# Mutating a nanobody against a DUF4325 protein

The target was a DUF4325 domain-containing protein from Hymenobacteraceae.

Target sequence: MDARTIKLMDCVTGTSTNTEGLALSLVLLTELKDGNVVKLSLDGCTPMSSSFLNSSFGEVVEEVGMDVIKNQLRLVDYKPSEAKQIKDYLALVSSLVK

Starting nanobody, numbered sequentially rather than by an antibody scheme: EVQLVESGGGLVQPGGSLRLSCTASGMISRIYLMGWYRQAPGNQRELAATITGDGRTVYADSVKGRFTISRDKNTVYLQMNSLKPEDTAVYYCHLFQRVGSKGYKGYWGQGTQVTVSS

Predicted structure:
Amino acid sequence: MDARTIKLMDCVTGTSTNTEGLALSLVLLTELKDGNVVKLSLDGCTPMSSSFLNSSFGEVVEEVGMDVIKNQLRLVDYKPSEAKQIKDYLALVSSLVK
Amino acid sequence: EVQLVESGGGLVQPGGSLRLSCTASGMISRIYLMGWYRQAPGNQRELAATITGDGRTVYADSVKGRFTISRDKNTVYLQMNSLKPEDTAVYYCHLFQRVGSKGYKGYWGQGTQVTVSS
């Protein structure tokens, strides 16, 4: 599988709304459902709101599950705090889905 | 390279309608998102509506029920009904597509002014 790099801030212009999160989720889902490995670059990323996380990563987990995310979605160019926020969010959401 | 050409902006009274269009030309590959951002004076550019390559749509809450996005090949349309003064902004076409085997790139139009004023 060919790894592909998506810069989050090239896909959407901000990380504060559910609208932006949903747009990102649709791009990620297209690649993940095709079986591609995606490197999601957080270079230049603004603070992520809970609405953004729910509509982006929450939608992705709900649709493809954590196994796909573990195998096919990789964070790159991130601050440690951003990686922790996303990982903590995914851990919480996956524990609720069972 | 890719060029985006917008049209359809203008001056309209509250309650009126406008239809924006944007045509992409040049090196078009697999389109992931094509849609419209808007920027009012003093504000940051915000996503108003976008449509995926397979036709799924996303709308800002502020425009749901009033705006309709559609796409025909490399042209995206935004039908704007029940326009309000708050819709006054420069509307920018945005395209996010695959470039080569490993990359993605976003492209922007020059913008078209929409003014809603009595």

Nothing was measured in the lab: all structures and outcomes were computational predictions.

## 1. Y32R, S101N, G106F

Y32R, S101N and G106F were predicted to bind far worse than the starting nanobody, which remained the template, meaning the best design so far. Binder Tyr32 in CDR1 had rested against target Val27, Thr30 and Glu31 and hydrogen-bonded to Glu31, while the two CDR3 positions only grazed the target. Losing the ring may have mattered, but the variant could not be placed reliably enough to tell.

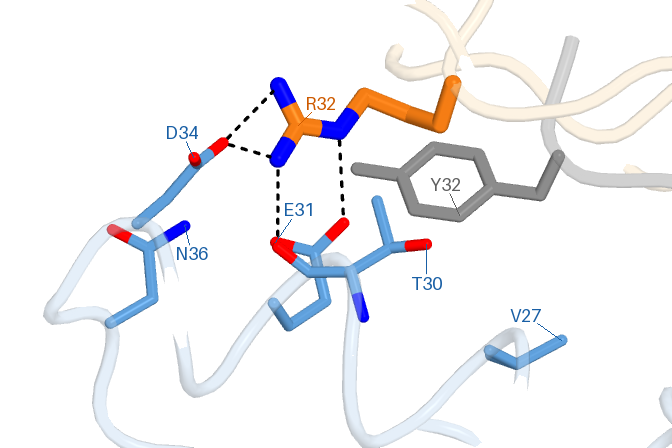
Y32R, with the old side chain in gray, the new one in orange and target Val27, Thr30 and Glu31 in blue. Only one of the repeated predictions is pictured each time, with dashes for its possible hydrogen bonds; the description keeps to bonds found in a majority of the models.

## 2. L33I, K102A, Y104N

With L33I, K102A and Y104N, predicted affinity was higher, and this variant became the template. Binder Asn104 traded the tyrosine's broad packing and its bond to target Glu31 for a hydrogen bond to the backbone of target Thr5. Binder Ala102 lost the lysine's contacts, and Ile33 shifted from target Ala23 to Leu26 while keeping Val27. Elsewhere, binder Arg56 gained a salt bridge to target Glu63, and the binder's Gly103 backbone bonded to target Arg4. These polar contacts may have outweighed the lost packing.

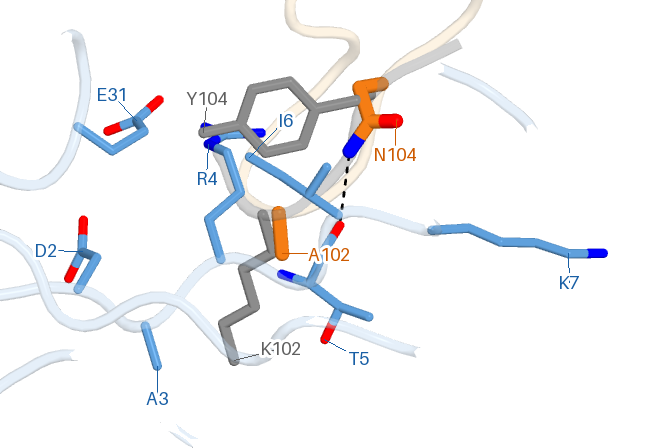
Y104N and K102A beside target Asp2 through Lys7 and Glu31.

## 3. Y32F, G103D

The pair Y32F and G103D ranked far lower than the template, with no dependable binding arrangement. Phenylalanine lacks the hydroxyl with which binder Tyr32 could bond to target Glu31. Aspartate also restricts the backbone more than glycine, which may have disturbed the bond from binder Gly103 to target Arg4. Either change could have been responsible.

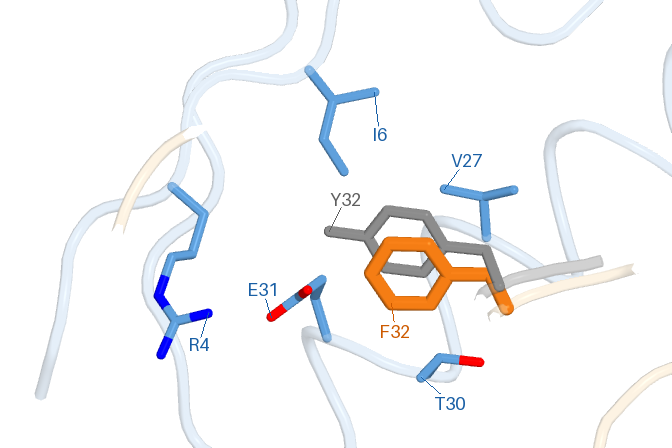
Y32F among target Arg4, Ile6, Val27, Thr30 and Glu31.

## 4. Y32W, T52F, R98Y

Introducing Y32W, T52F and R98Y was predicted to weaken binding greatly. In the template, binder Tyr32 and Arg98 both engaged target Glu31, through a hydrogen bond and a salt bridge, and binder Thr52 lay against target Leu26. The new aromatics could have disrupted that polar pairing or crowded the helix, although the modelled complex was too uncertain to show it.

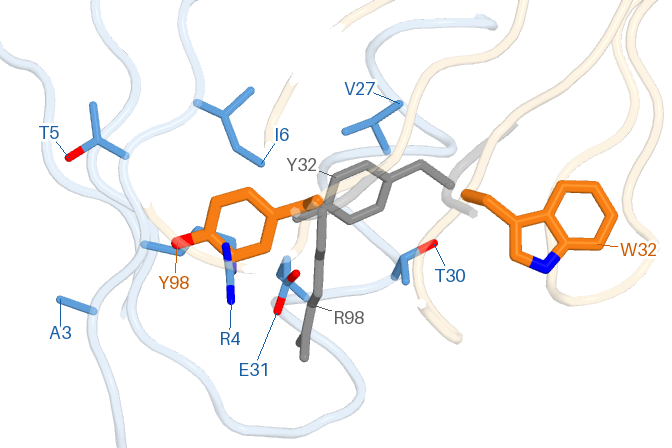
R98Y and Y32W with target Arg4, Ile6, Val27, Thr30 and Glu31.

## 5. I33L

On its own, the reversion I33L was predicted to improve binding, and it was carried forward. Binder Leu33 again met target Ala23 and Val27, where isoleucine had met Leu26 and Val27, and binder Val58 recovered its contact with target Thr19. The two side chains are the same size, so the preference probably reflected shape: leucine branches farther from the backbone and may have fitted this helix face better.

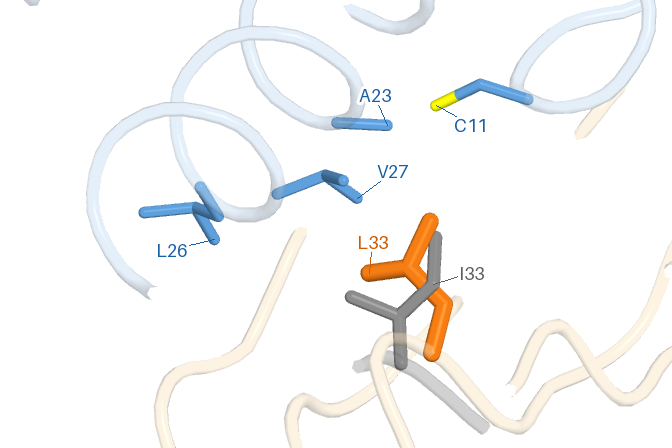
I33L facing target Cys11, Ala23, Leu26 and Val27.

## 6. Y32S, G100N, S101T

Y32S, G100N and S101T left predicted affinity about the same, so the template was kept. Binder Ser32 only brushed target Val27, giving up the tyrosine's packing and hydrogen bond. Meanwhile, the backbones of binder Asn100 and Thr101 bonded to target Arg4, and binder His94 reached the backbone of target Asp10. Gains in CDR3 may have offset the loss; in this combination, at least, binder Tyr32 was dispensable.

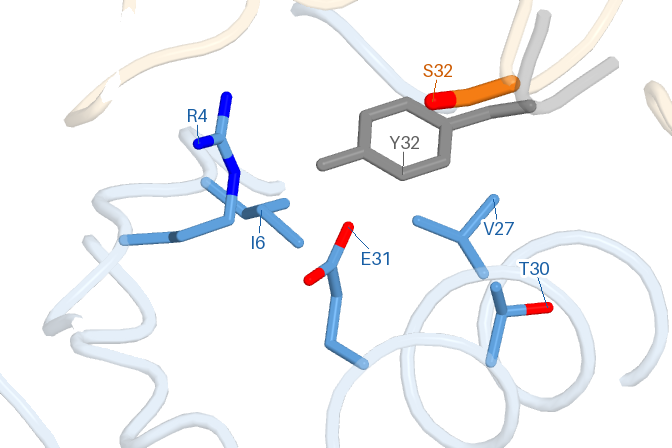
Y32S near target Ile6, Val27, Thr30 and Glu31.

## 7. T50Y

The CDR2 mutation T50Y was predicted to impair binding. Binder Thr50 had scarcely reached target Ala23, whereas tyrosine pressed against it and hydrogen-bonded to the target backbone at Thr19 and Ala23. However, binder Val58 lost its contact with target Thr19. The larger ring may have displaced existing packing at a cost its new bonds did not repay.

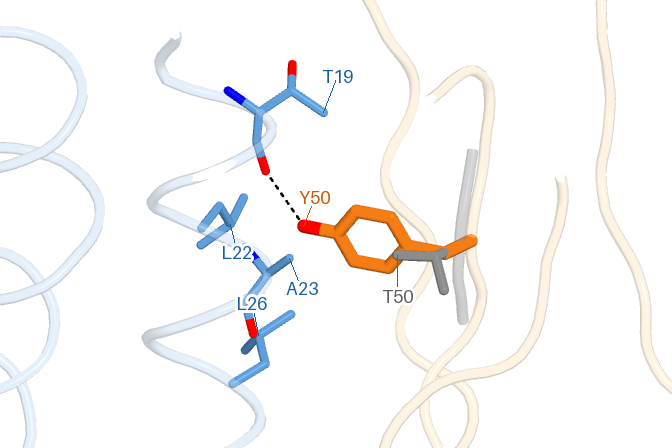
T50Y alongside target Thr19, Leu22, Ala23 and Leu26.

## 8. V58T, Y59W, S101R

A variant carrying V58T, Y59W and S101R ranked lower. Binder Thr58 kept valine's contact with target Leu22 but lost Thr19, and binder Trp59 stayed as peripheral as the tyrosine had been. Binder Arg101 added a salt bridge to target Asp2. Putting a hydroxyl into a nonpolar contact at position 58 was a plausible cost, though it was not tested alone.

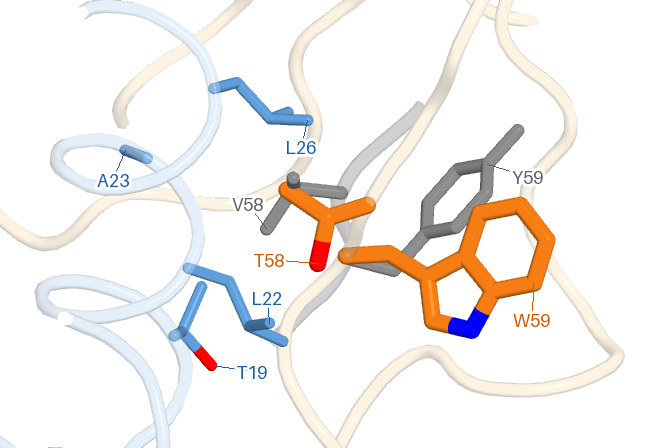
V58T and Y59W next to target Thr19, Leu22, Ala23 and Leu26.

## 9. Y32L, T52F, G100D

After Y32L, T52F and G100D, predicted affinity was much lower, and the nanobody's placement became unreliable. Leucine could not reproduce the hydrogen bond from binder Tyr32 to target Glu31, but serine had lost it too in trial 6 without a net penalty. Extra bulk against target Leu26 from binder Phe52, or a less flexible CDR3 with Asp100, may therefore have contributed.

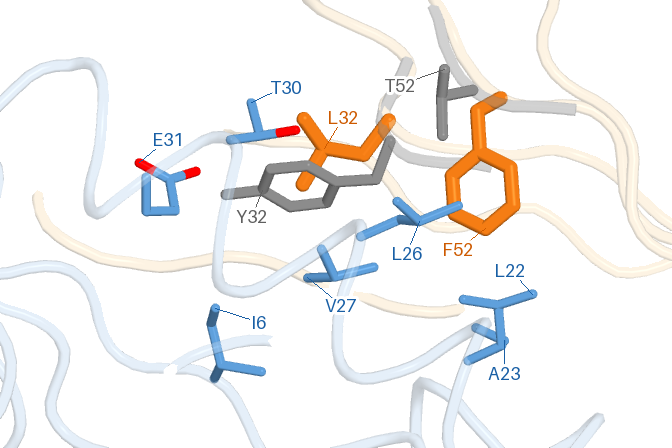
Y32L and T52F with target Leu22, Leu26, Val27, Thr30 and Glu31.

## 10. Y32F, G100S, N104R

Together, Y32F, G100S and N104R were predicted to bind far worse, leaving no trustworthy contacts to inspect. Binder Asn104 had bonded to the backbone of target Thr5 and leaned on Ile6. A long, positive arginine may have suited that site poorly, particularly near target Arg4, but the binder also lost a hydroxyl at position 32 and a glycine at 100.

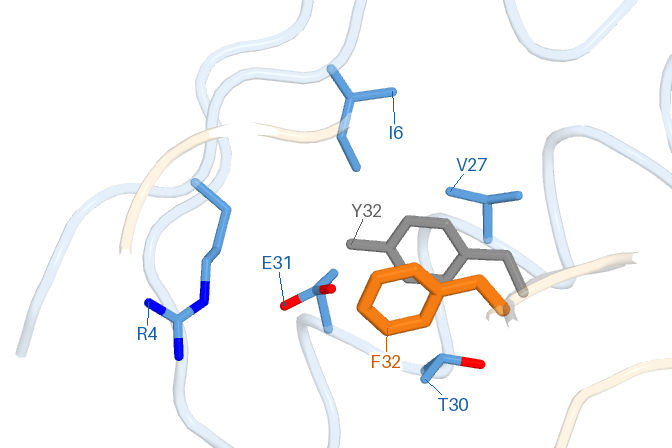
Y32F beside target Arg4, Ile6, Val27, Thr30 and Glu31.

## 11. Y32R, R56N

Combining Y32R with R56N was predicted to impair binding severely, and no convincing complex emerged. Binder Arg56 had lain across target Leu26 and paired with Glu63, a salt bridge that neutral asparagine cannot make. Arginine at binder position 32 might seem a natural partner for target Glu31, yet neither variant containing it supported that idea.

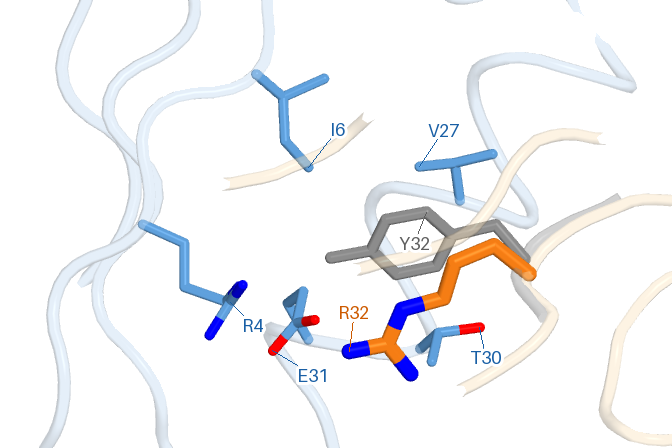
Y32R with target Arg4, Ile6, Val27, Thr30 and Glu31.

## 12. V99L, N104Y

V99L and N104Y were predicted to strengthen binding, and both entered the template. Binder Leu99, like valine, only skimmed target Arg4. The restored binder Tyr104 sat differently than at the start, lying against target Ile6 and Asp10 and hydrogen-bonding to Asp10 and the Lys7 backbone. Binder Leu33 also reached target Leu26, and the binder's Ala102 backbone bonded to target Arg4. This wider footprint may have more than replaced asparagine's bond to target Thr5.

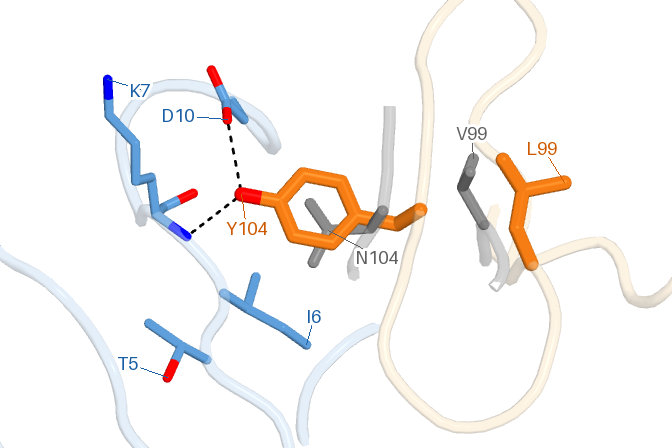
N104Y and V99L near target Thr5, Ile6, Lys7 and Asp10.

## 13. L33D, R98W, G100W

The set L33D, R98W and G100W ranked far lower and gave no well-defined complex. Binder Leu33 had covered target Ala23, Leu26 and Val27, a hydrophobic patch where burying aspartate would probably be costly. Replacing binder Arg98 also removed the charge that paired with target Glu31, and tryptophan at position 100 added considerable bulk to the loop.

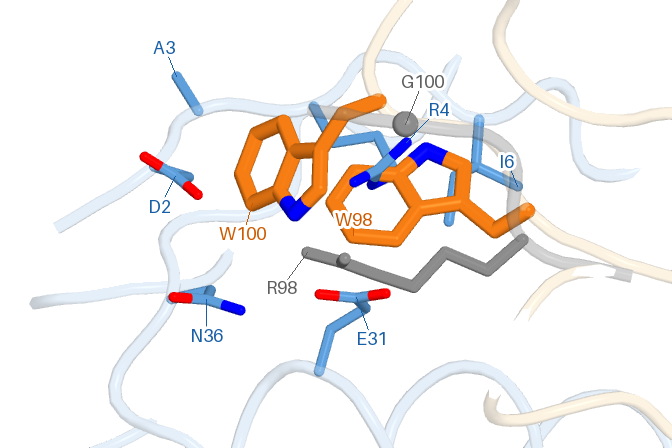
R98W and G100W with target Asp2, Arg4, Ile6 and Glu31.

## 14. A102E

With A102E alone, predicted affinity was far lower. The backbone of binder Ala102 had bonded to target Arg4, but glutamate made no lasting contact. Binder Tyr104 moved toward target Arg4, Thr5 and Glu31, while binder Arg98 and Arg56 lost their salt bridges and Leu33 lost target Leu26. The damage seemed to come from a wider rearrangement of the interface, with no compensating charge pair.

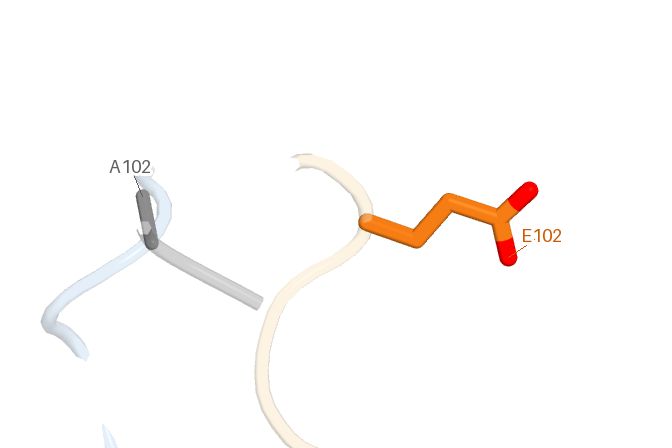
A102E, with no target residue close enough to be drawn.

## 15. S101Y, G103E

S101Y plus G103E was predicted to weaken binding sharply, and the binding geometry was left unresolved. Binder Ser101 had no stable contact to lose, whereas the Gly103 backbone had bonded to target Arg4. As in trial 3, an acidic replacement for this glycine accompanied a large drop, suggesting a need for flexibility or neutrality, although neither trial isolated it.

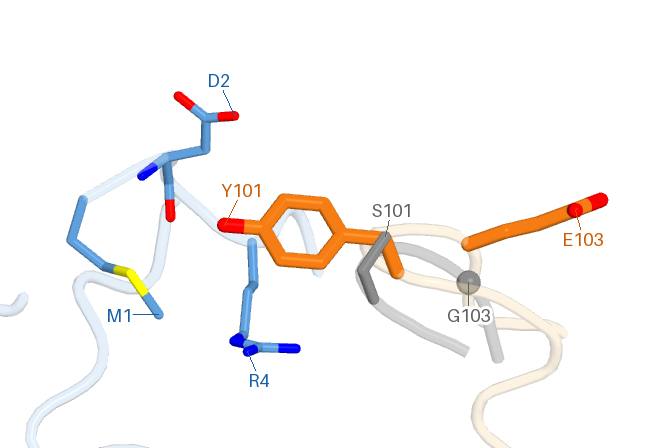
S101Y and G103E by target Met1, Asp2 and Arg4.

## 16. G100S, Y104M

The variant with G100S and Y104M was predicted to bind much worse. Binder Met104 still touched target Ile6 but lacked tyrosine's hydrogen bonds to target Lys7 and Asp10. The backbones of binder Ala102 and Gly103 also let go of target Arg4. Both the missing hydroxyl and a loop reshaped by serine were plausible causes.

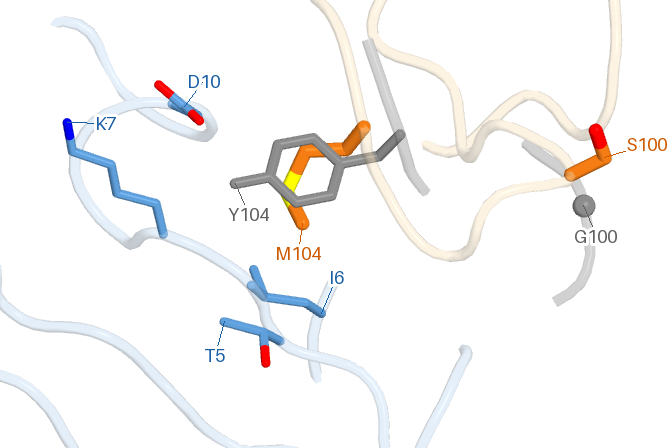
Y104M and G100S alongside target Thr5, Ile6, Lys7 and Asp10.

## 17. L33I, R56Q, A102E

L33I, R56Q and A102E together ranked lower than the template. Binder Ile33 lost target Leu26, while binder Gln56 kept that contact but lost the salt bridge to target Glu63. Binder Arg30 and Tyr32 shed contacts too. This time, binder Glu102 paired with target Thr5 backbone to backbone, and the milder drop than in trial 14 suggested that its effect depended on the surrounding sequence.

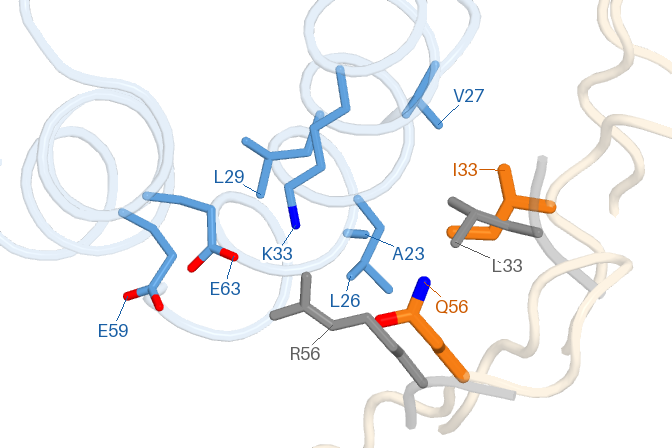
L33I and R56Q with target Ala23, Leu26, Val27, Lys33 and Glu63.

## 18. R30S, S101G, Y104S

With R30S, S101G and Y104S, the nanobody was predicted to bind better, and all three were kept. Binder Ser104 exchanged tyrosine's contacts for a bond to the backbone of target Thr5, and the binder's Gly101 backbone bonded to target Arg4. Binder Tyr32 and Phe96 gained packing against target Ile6, and binder His94 bonded to the backbone of target Asp10. Smaller residues may have let CDR3 settle along the strand, outweighing losses that included the salt bridges from binder Arg30 and Arg56 to target Asp34 and Glu63.

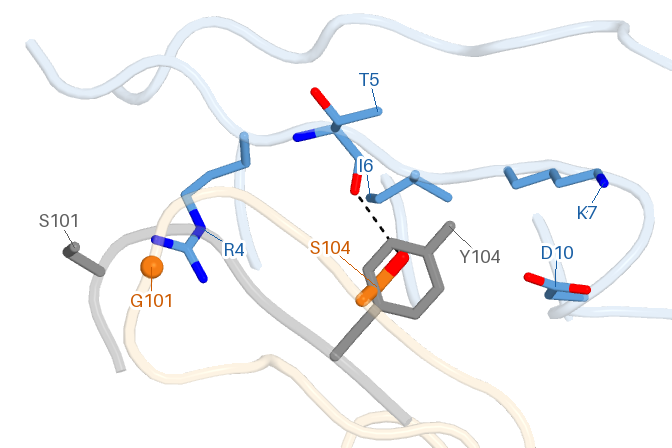
Y104S and S101G beside target Arg4 through Lys7 and Asp10.

## What the predictions favored

The best design came from trial 18. It differed from the start by R30S, V99L, S101G, K102A and Y104S, ranked far higher and had a confidently modelled interface.

Final sequence: EVQLVESGGGLVQPGGSLRLSCTASGMISSIYLMGWYRQAPGNQRELAATITGDGRTVYADSVKGRFTISRDKNTVYLQMNSLKPEDTAVYYCHLFQRLGGAGSKGYWGQGTQVTVSS

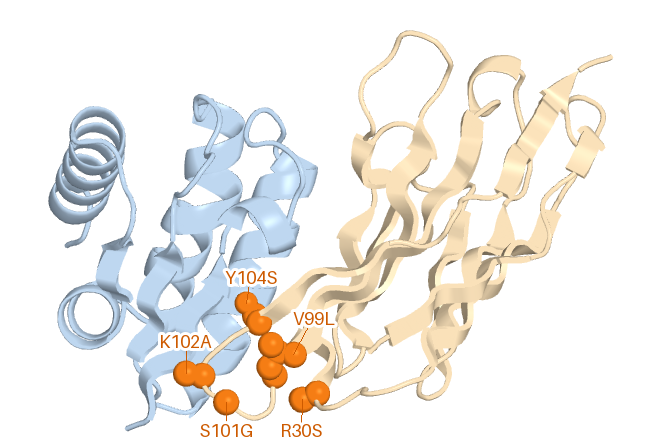
The whole final complex, with the target in pale blue, the binder in pale orange and side chains that differ from the start as orange spheres.

The predictions favored nonpolar cover for the target's helical face and nearby Ile6. Binder Leu33, Tyr32 and Phe96 shared target Val27, with leucine preferred to isoleucine at 33. Binder Thr52 and Arg56 covered target Leu26, and binder Val58 covered target Thr19 and Leu22. Binder Tyr32 and Arg98 supplied a hydroxyl and a positive charge for target Glu31. Framework Tyr37 and Trp108 met target Thr13, and framework Leu47 met target Thr19, but these binder residues, like His94 and Phe96, were never varied.

Along the target strand at Arg4 and Thr5, the predictions favored small residues at binder positions 100 to 103, bonding through their backbones. At 104, serine, asparagine and tyrosine each hydrogen-bonded to the target backbone in an improved design.

The clearest changes to avoid, each tested alone, were tyrosine at binder position 50 and glutamate at 102. Combined mutations argued more tentatively against acidic residues at 33 or 103 and aromatics at 52 or 98. Overall, predicted binding was best with a compact, flexible CDR3 tip and well-fitted hydrophobic packing, even at the price of peripheral salt bridges.